# Designing a minibinder against the Microcin-D immunity protein

This site asks a binder to solve two chemical problems together: covering aromatic and aliphatic side chains, and accommodating the acids and bases scattered around them. The target is the Microcin-D immunity protein from Gammaproteobacteria, or possibly one domain of it. Structures and binding effects here are model predictions, so experiments might tell a different story.

Target sequence: MSKKLIDFARNFIASNIDADEFADPYIAMWKAERNARQLTIDGPDVDEASSSLFCLADSYNPDVRREEYELDDNALRTGVKATLEKFNLLHNV

Starting binder: MSKVEEAIEKLKANSLPEIAEYIDEIIDLAEETYPDSDVINFYYELFEKHAKRYRENRERFASPEQTNILLSLAFKILRAIEEAQ

Computed backbone of the complex, before any changes:
Amino acid sequence: MSKKLIDFARNFIASNIDADEFADPYIAMWKAERNARQLTIDGPDVDEASSSLFCLADSYNPDVRREEYELDDNALRTGVKATLEKFNLLHNV
Amino acid sequence: MSKVEEAIEKLKANSLPEIAEYIDEIIDLAEETYPDSDVINFYYELFEKHAKRYRENRERFASPEQTNILLSLAFKILRAIEEAQ
Repeated sequence: MSKKLIDFARNFIASNIDADEFADPYIAMWKAERNARQLTIDGPDVDEASSSLFCLADSYNPDVRREEYELDDNALRTGVKATLEKFNLLHNV
Repeated sequence: MSKVEEAIEKLKANSLPEIAEYIDEIIDLAEETYPDSDVINFYYELFEKHAKRYRENRERFASPEQTNILLSLAFKILRAIEEAQ
């Protein structure tokens, strides 16, 4: 159920949880939905959004030795917010 | 320098809007090097999915976030190929 993934991302950008509390659980939930073949149920835009959020979470690295393409907390939060805005998912409909 | 190392250096040297020019090169390297890695197949499928959307409609999907996602996936594929060698 991709609504669960989107709501979890909304909690992150609302600052209810930090990036360490967001990234690994999001990855696990997304992979569970992928393995259950449930990622496409809510349509192609929600599928694209949740996949984009996975890629961002998967690129998060709290270590200061992170690679150029990897994200710190602020970059992850910015990217997640922008992704939700792009797909009109920032707020409940 | 191996083909993989060259591709990594090209991605580091170029701006995000240019990732479209490297999509086919990355796909070719992944297919050429090893078809049986679960890790690379996973990232390859994600890369193809996002690359398809980007190629189909650059105006709708050519955002900094989407371009960075493609770049990130490209690095994950290339690093995994490098490790498998």

The 85-residue binder meets the target mainly through helices 3 and 5. Every substitution is in the binder, and each mutant is built from and compared with the working design, the best so far.

## F42N

Against the working design, F42N is predicted to bind worse. In helix 3, Phe42 rests against target Trp30, Arg34 and Phe54. Asparagine keeps only a hydrogen bond to Arg34, probably poor compensation for uncovering two aromatic rings.

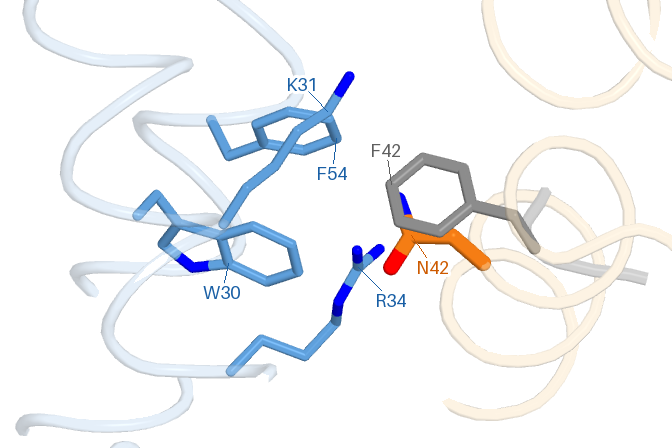
F42N beside target Trp30, Lys31, Arg34 and Phe54, with the old side chain gray, the new one orange and the target's residues blue. Here and below, any dashes link polar atoms that lie close in one sampled model; the text goes by what most predictions agree on, which may be fewer bonds.

## Y43M and E45P

The predicted call on Y43M with E45P is a large loss of binding. The mutant cannot be placed reliably on the target. Methionine lacks the hydroxyl that Tyr43 offers target Asp58, while proline, replacing a glutamate that grazes target Arg34, may distort helix 3. Either could be responsible.

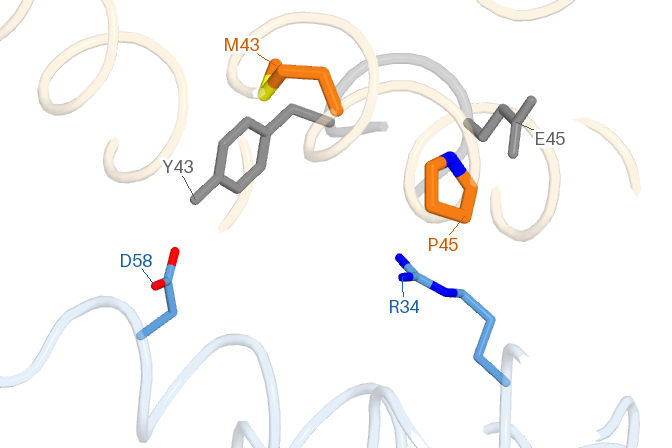
Y43M and E45P with target Arg34 and Asp58.

## K49N

Consider K49N: modelled affinity is essentially unchanged. Lys49 in helix 3 forms a salt bridge with target Asp47, whereas asparagine finds no lasting partner. That bridge seems dispensable, though the working design keeps lysine.

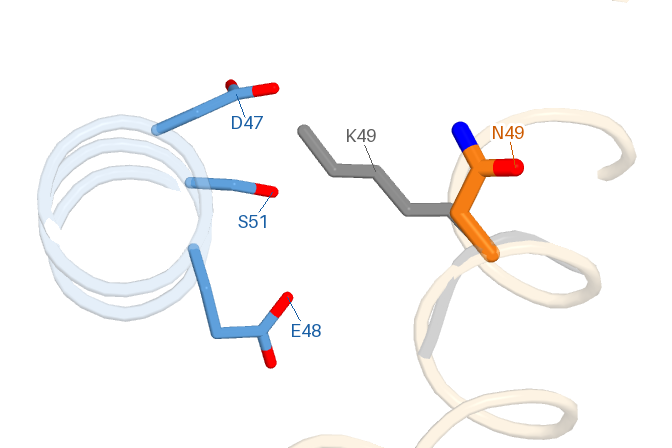
K49N near target Asp47, Glu48 and Ser51.

## F61L and Q66R

F61L with Q66R comes out about equivalent in the prediction. Position 61 in helix 4 only brushes target Glu48 and Lys86 with either side chain. Arg66 in helix 5 turns a marginal contact into a salt bridge with Glu48 but sits near the positive Lys86, so attraction and repulsion may cancel.

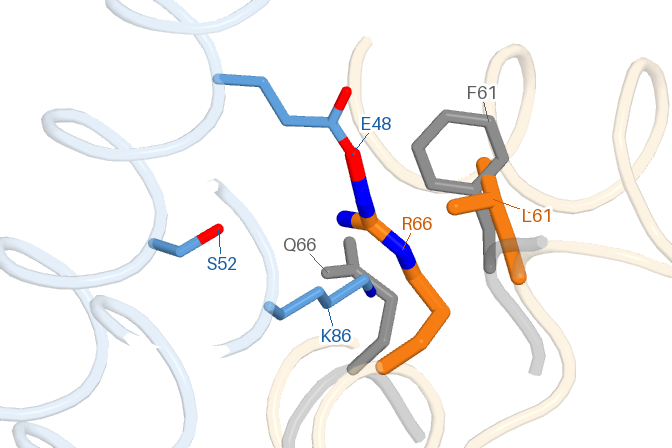
Q66R and F61L with target Glu48, Ser52 and Lys86.

## K49S and I69W

Together, K49S and I69W sharply reduce predicted binding. No dependable pose emerges. Ile69 in helix 5 nestles against target Ser52, Cys55 and Leu56, where tryptophan may be too bulky. Since Asn49 gives up the bridge to target Asp47 harmlessly, Trp69 is the likelier cause, though it is not tested alone.

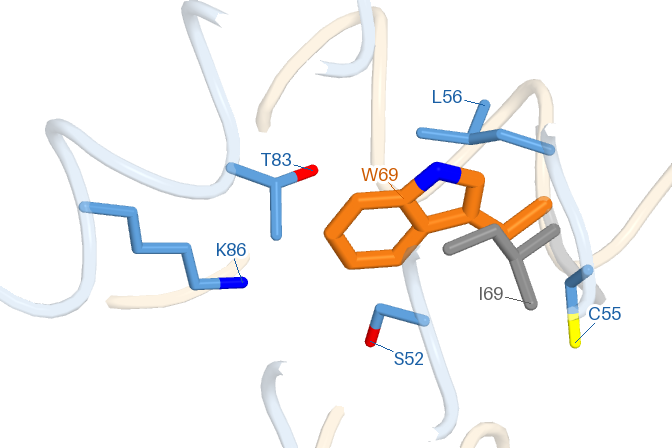
I69W among target Ser52, Cys55, Leu56, Thr83 and Lys86.

## R53E and Q66M

With R53E and Q66M, computed affinity is neither raised nor lowered appreciably. Position 53 in helix 3 trades its salt bridge with target Glu48 for a like-charge encounter, and Met66 makes no steady contact. Binder Lys49 now pairs with Glu48, which may offset the reversal.

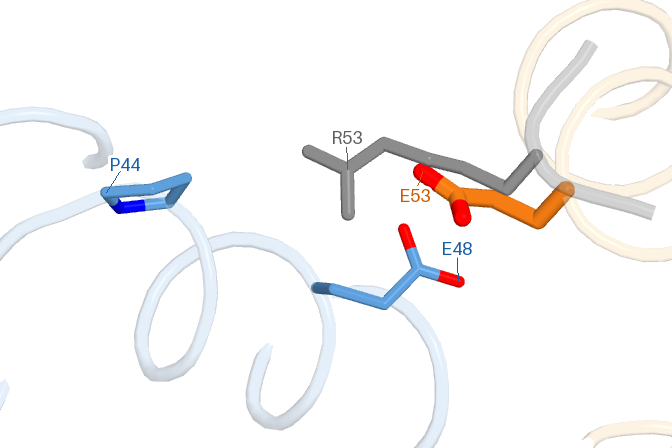
R53E with target Pro44 and Glu48.

## R60Y

R60Y is predicted to bind about as well as the working design. Arg60 in helix 4 hardly reaches target Lys86. Tyrosine lies against that residue and hydrogen-bonds to its backbone, yet the added contacts bring no evident benefit.

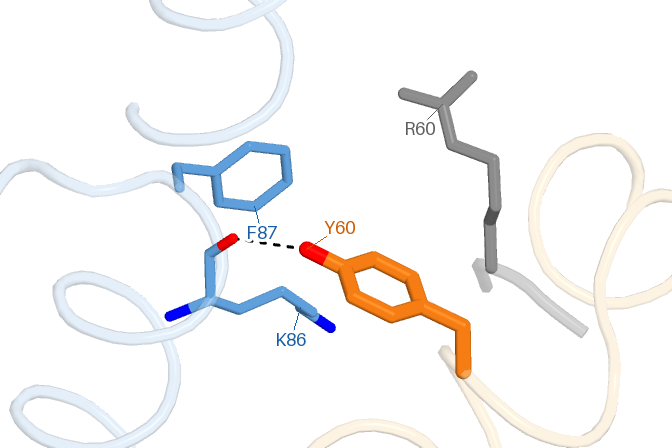
R60Y beside target Lys86 and Phe87.

## E18G

The call on E18G is little change in expected binding. Neither residue at this helix 2 position holds a contact with the target. Glycine often weakens helices, but no cost shows here, and the starting binder remains the working design.

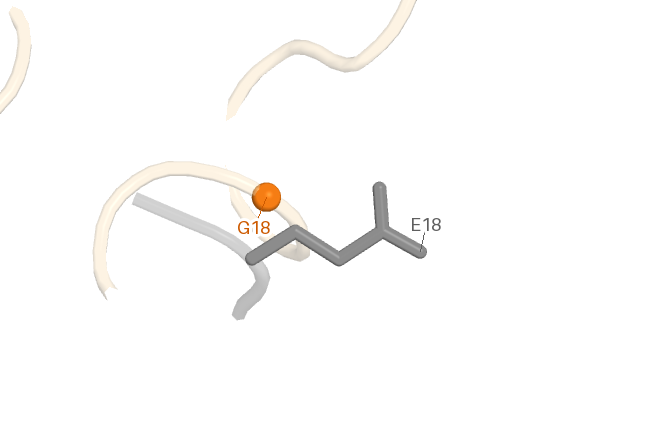
E18G, with the old binder laid onto the new pose and no target residue close enough to draw.

## Q66D

Consider Q66D: predicted affinity rises. Gln66 only skims target Glu48, Ser52 and Lys86, whereas aspartate forms a salt bridge with Lys86. Binder Arg60 also gains backbone hydrogen bonds with Lys86, and Arg53 a hydrogen bond to target Ser52. An acid plausibly suits this lysine better than the arginine or methionine tried earlier. Asp66 joins the working design.

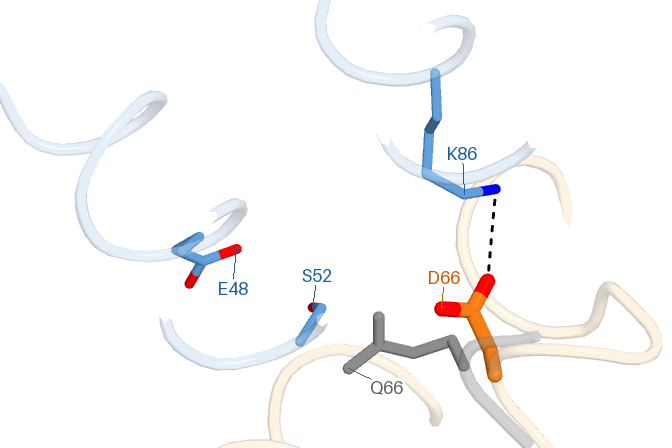
Q66D with target Glu48, Ser52 and Lys86.

## E65W

E65W is roughly equivalent in modelled binding. Glu65 in helix 5 touches target Ala82 and bridges to Lys86. Tryptophan instead lies across target Leu71, Ala75, Thr78 and Gly79, perhaps replacing the charge pair with packing of similar value. Glutamate stays.

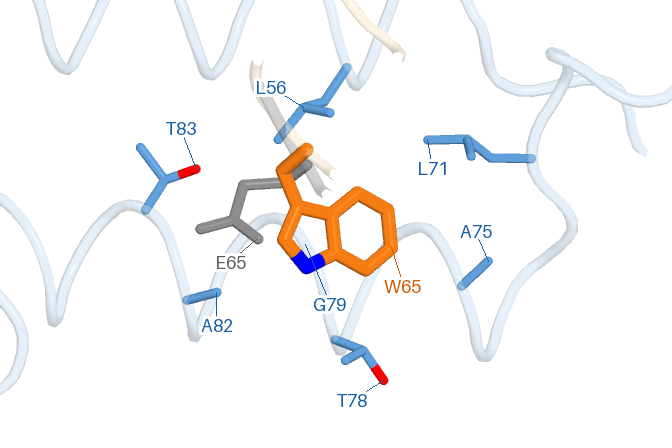
E65W among target Leu56, Leu71, Ala75, Thr78, Gly79, Ala82 and Thr83.

## K49R and N68Q

K49R with N68Q enhances predicted binding. Arginine's broad charged group bridges both target Asp47 and Glu48, where lysine reaches only Asp47. In helix 5, the longer Gln68 converts glancing contacts into a hydrogen bond to the backbone of target Tyr69 and packing against target Leu71. Binder Ser72 also bonds to that backbone. Both substitutions carry forward, with their separate contributions unknown.

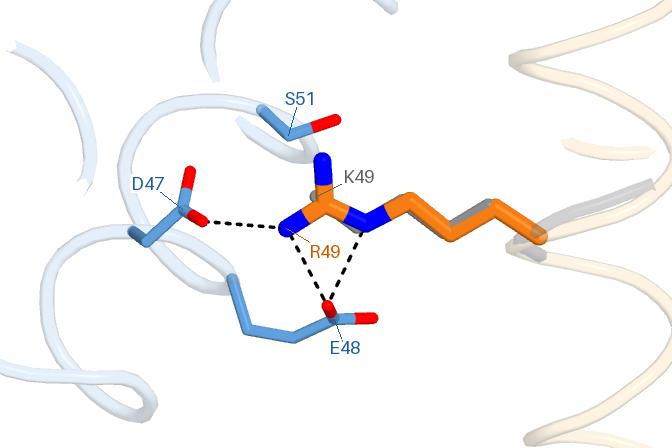
K49R with target Asp47, Glu48 and Ser51.

## F42W and S72T

With F42W and S72T, computed affinity falls steeply. Trp42 leaves target Trp30 and Phe54 for Lys31, while still touching Arg34. In helix 5, Thr72 keeps serine's hydrogen bond to target Ser59 but loses the one to the Tyr69 backbone. Both larger side chains may fit poorly, and their effects cannot be separated.

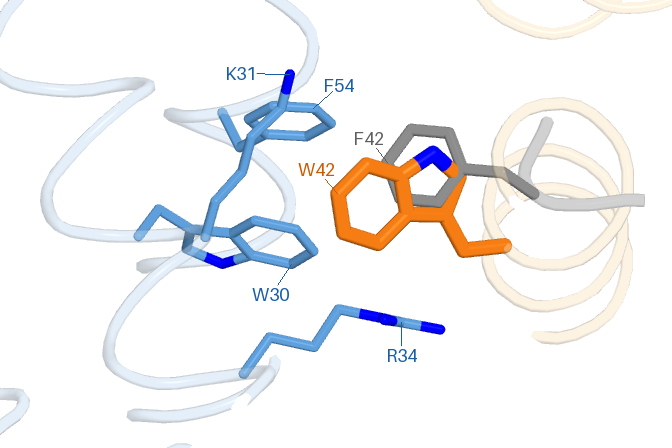
F42W with target Trp30, Lys31, Arg34 and Phe54.

## H50S and R53H

H50S with R53H is predicted to be far worse. His50 in helix 3 hydrogen-bonds to target Ser51 and leans on Ser52, contacts that serine does not sustain. His53 bonds to target Glu48 but loses arginine's salt bridge and its bond to Ser52. Several contacts around target Lys86 and Phe87 also disappear, suggesting a wider loosening.

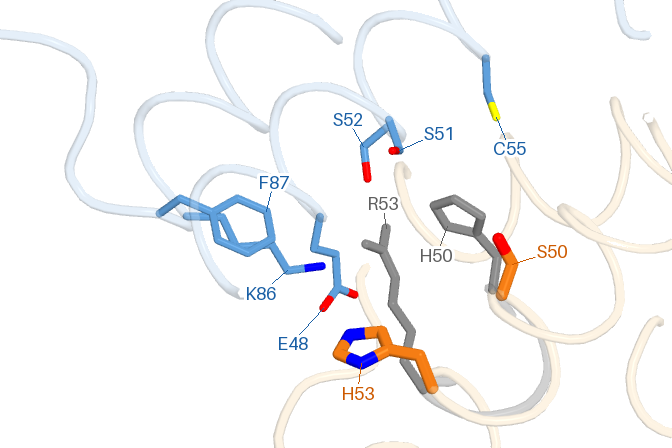
R53H and H50S with target Glu48, Ser51, Ser52, Cys55, Lys86 and Phe87.

## E45D

The prediction for E45D is reduced binding. In the working design, Glu45 now forms a salt bridge with target Arg34. Aspartate has the same charge but is one methylene shorter and makes no steady contact, so reach probably matters. Binder Ser63 and Glu65 also lose polar links to target Lys86.

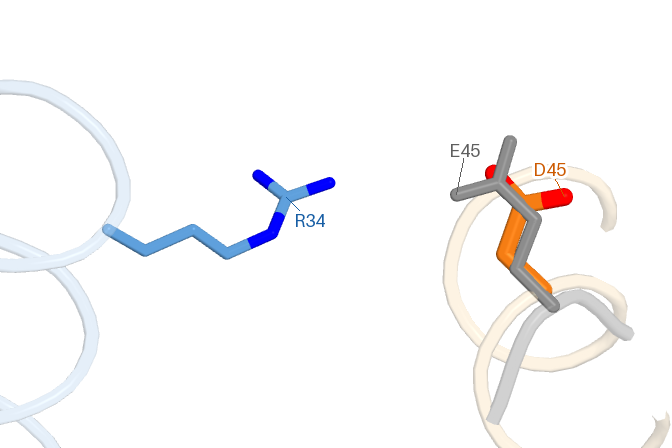
E45D with target Arg34.

## N14I and V39E

Consider N14I with V39E: expected affinity is raised. Neither position 14, in a loop, nor position 39, in helix 3, engages the target steadily before or after, so contacts do not explain the gain. Both substitutions enter the working design.

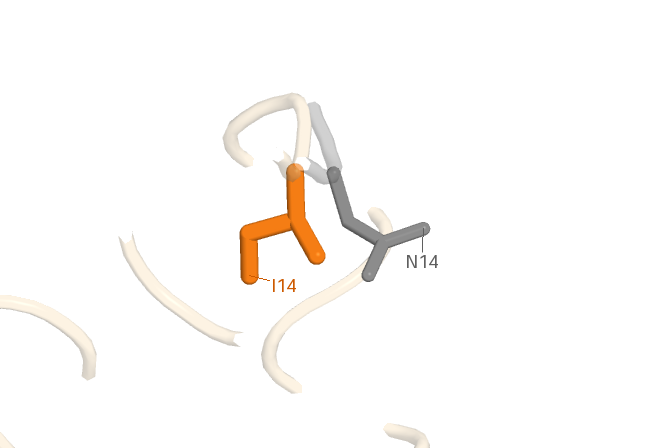
N14I, with no target residue close enough to draw.

## F42L and R53Y

F42L with R53Y comes out far worse in the model. Leu42 still meets target Trp30, Arg34 and Phe54, though with a smaller side chain. Tyr53 lies against target Glu48 and Phe87 but gives up the salt bridge and the bond to Ser52, and binder Arg60 loses its hydrogen bonds with target Lys86. Charge loss at 53 seems an incomplete explanation, since the earlier Glu53 mutant is tolerated.

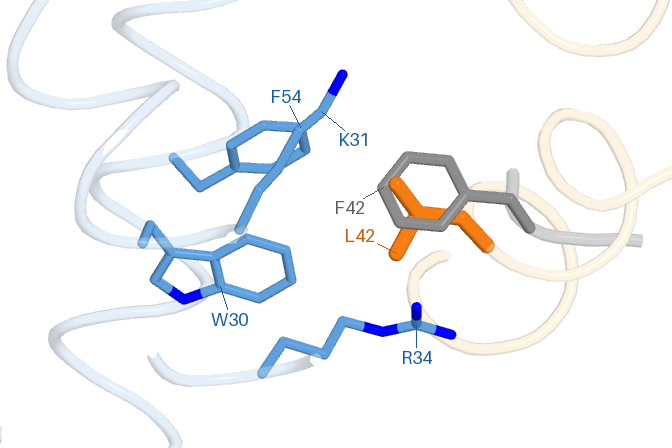
F42L with target Trp30, Lys31, Arg34 and Phe54.

## S15G and E65T

S15G with E65T greatly reduces predicted binding. Loop position 15 stays clear of the target. Thr65 abandons target Ala82 and Lys86 for Leu56 and Gly79. Trp65 also lacks the Lys86 salt bridge without penalty, so threonine's smaller surface, its weak helix preference or added flexibility from Gly15 may contribute.

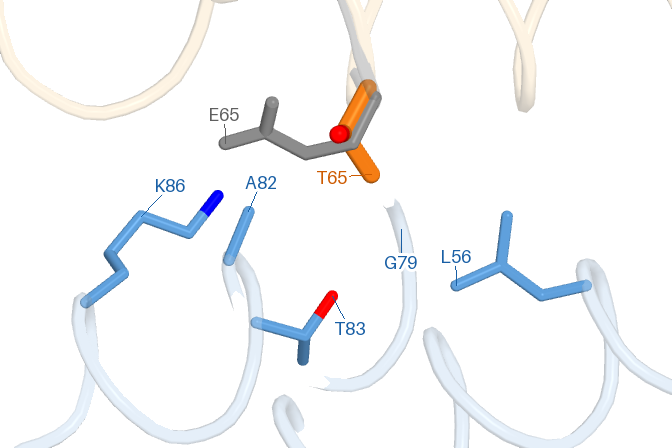
E65T with target Leu56, Gly79, Ala82, Thr83 and Lys86.

## The final design

The best design overall carries N14I, V39E, K49R, Q66D and N68Q. It is predicted to bind far better than the starting binder, with a confidently modelled interface.

Final binder: MSKVEEAIEKLKAISLPEIAEYIDEIIDLAEETYPDSDEINFYYELFERHAKRYRENRERFASPEDTQILLSLAFKILRAIEEAQ

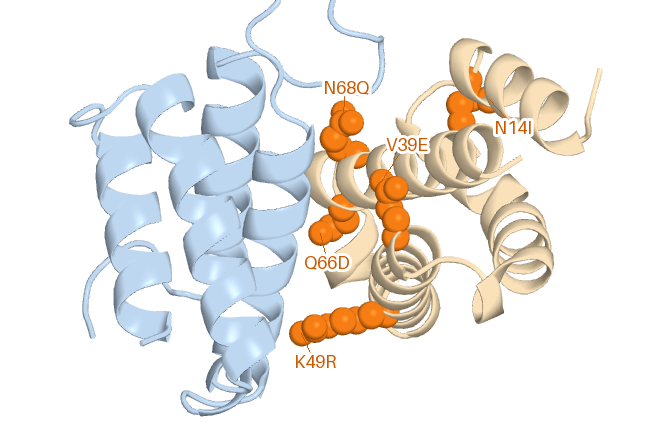
The whole final complex, with the target pale blue, the binder pale orange and side chains that differ from the start as orange spheres.

## What this target wants

The predictions favor a closely fitted nonpolar center: binder Phe42 over target Trp30 and Phe54, Leu46 against Phe54, and Ile69 and Leu73 around target Cys55. Binder Leu71 and Phe75, never varied, cover target Tyr69.

Around that center, they favor complementary charges with enough reach. Arginines at binder positions 49 and 53 face target Asp47 and Glu48, Asp66 and Glu65 face target Lys86, and glutamate outperforms aspartate at 45. The untested Lys76 and Arg79 pair with target Asp58 and Glu67. Binder Tyr43, His50, Gln68 and Ser72 supply hydrogen bonds, though none is varied alone.

The models disfavor a small polar residue at 42 and a shortened acid at 45. Paired substitutions also caution against resizing 42, adding bulk at 69, putting proline in helix 3, or changing 50 and 53 together. Extra contacts alone, as with Tyr60, need not improve predicted binding.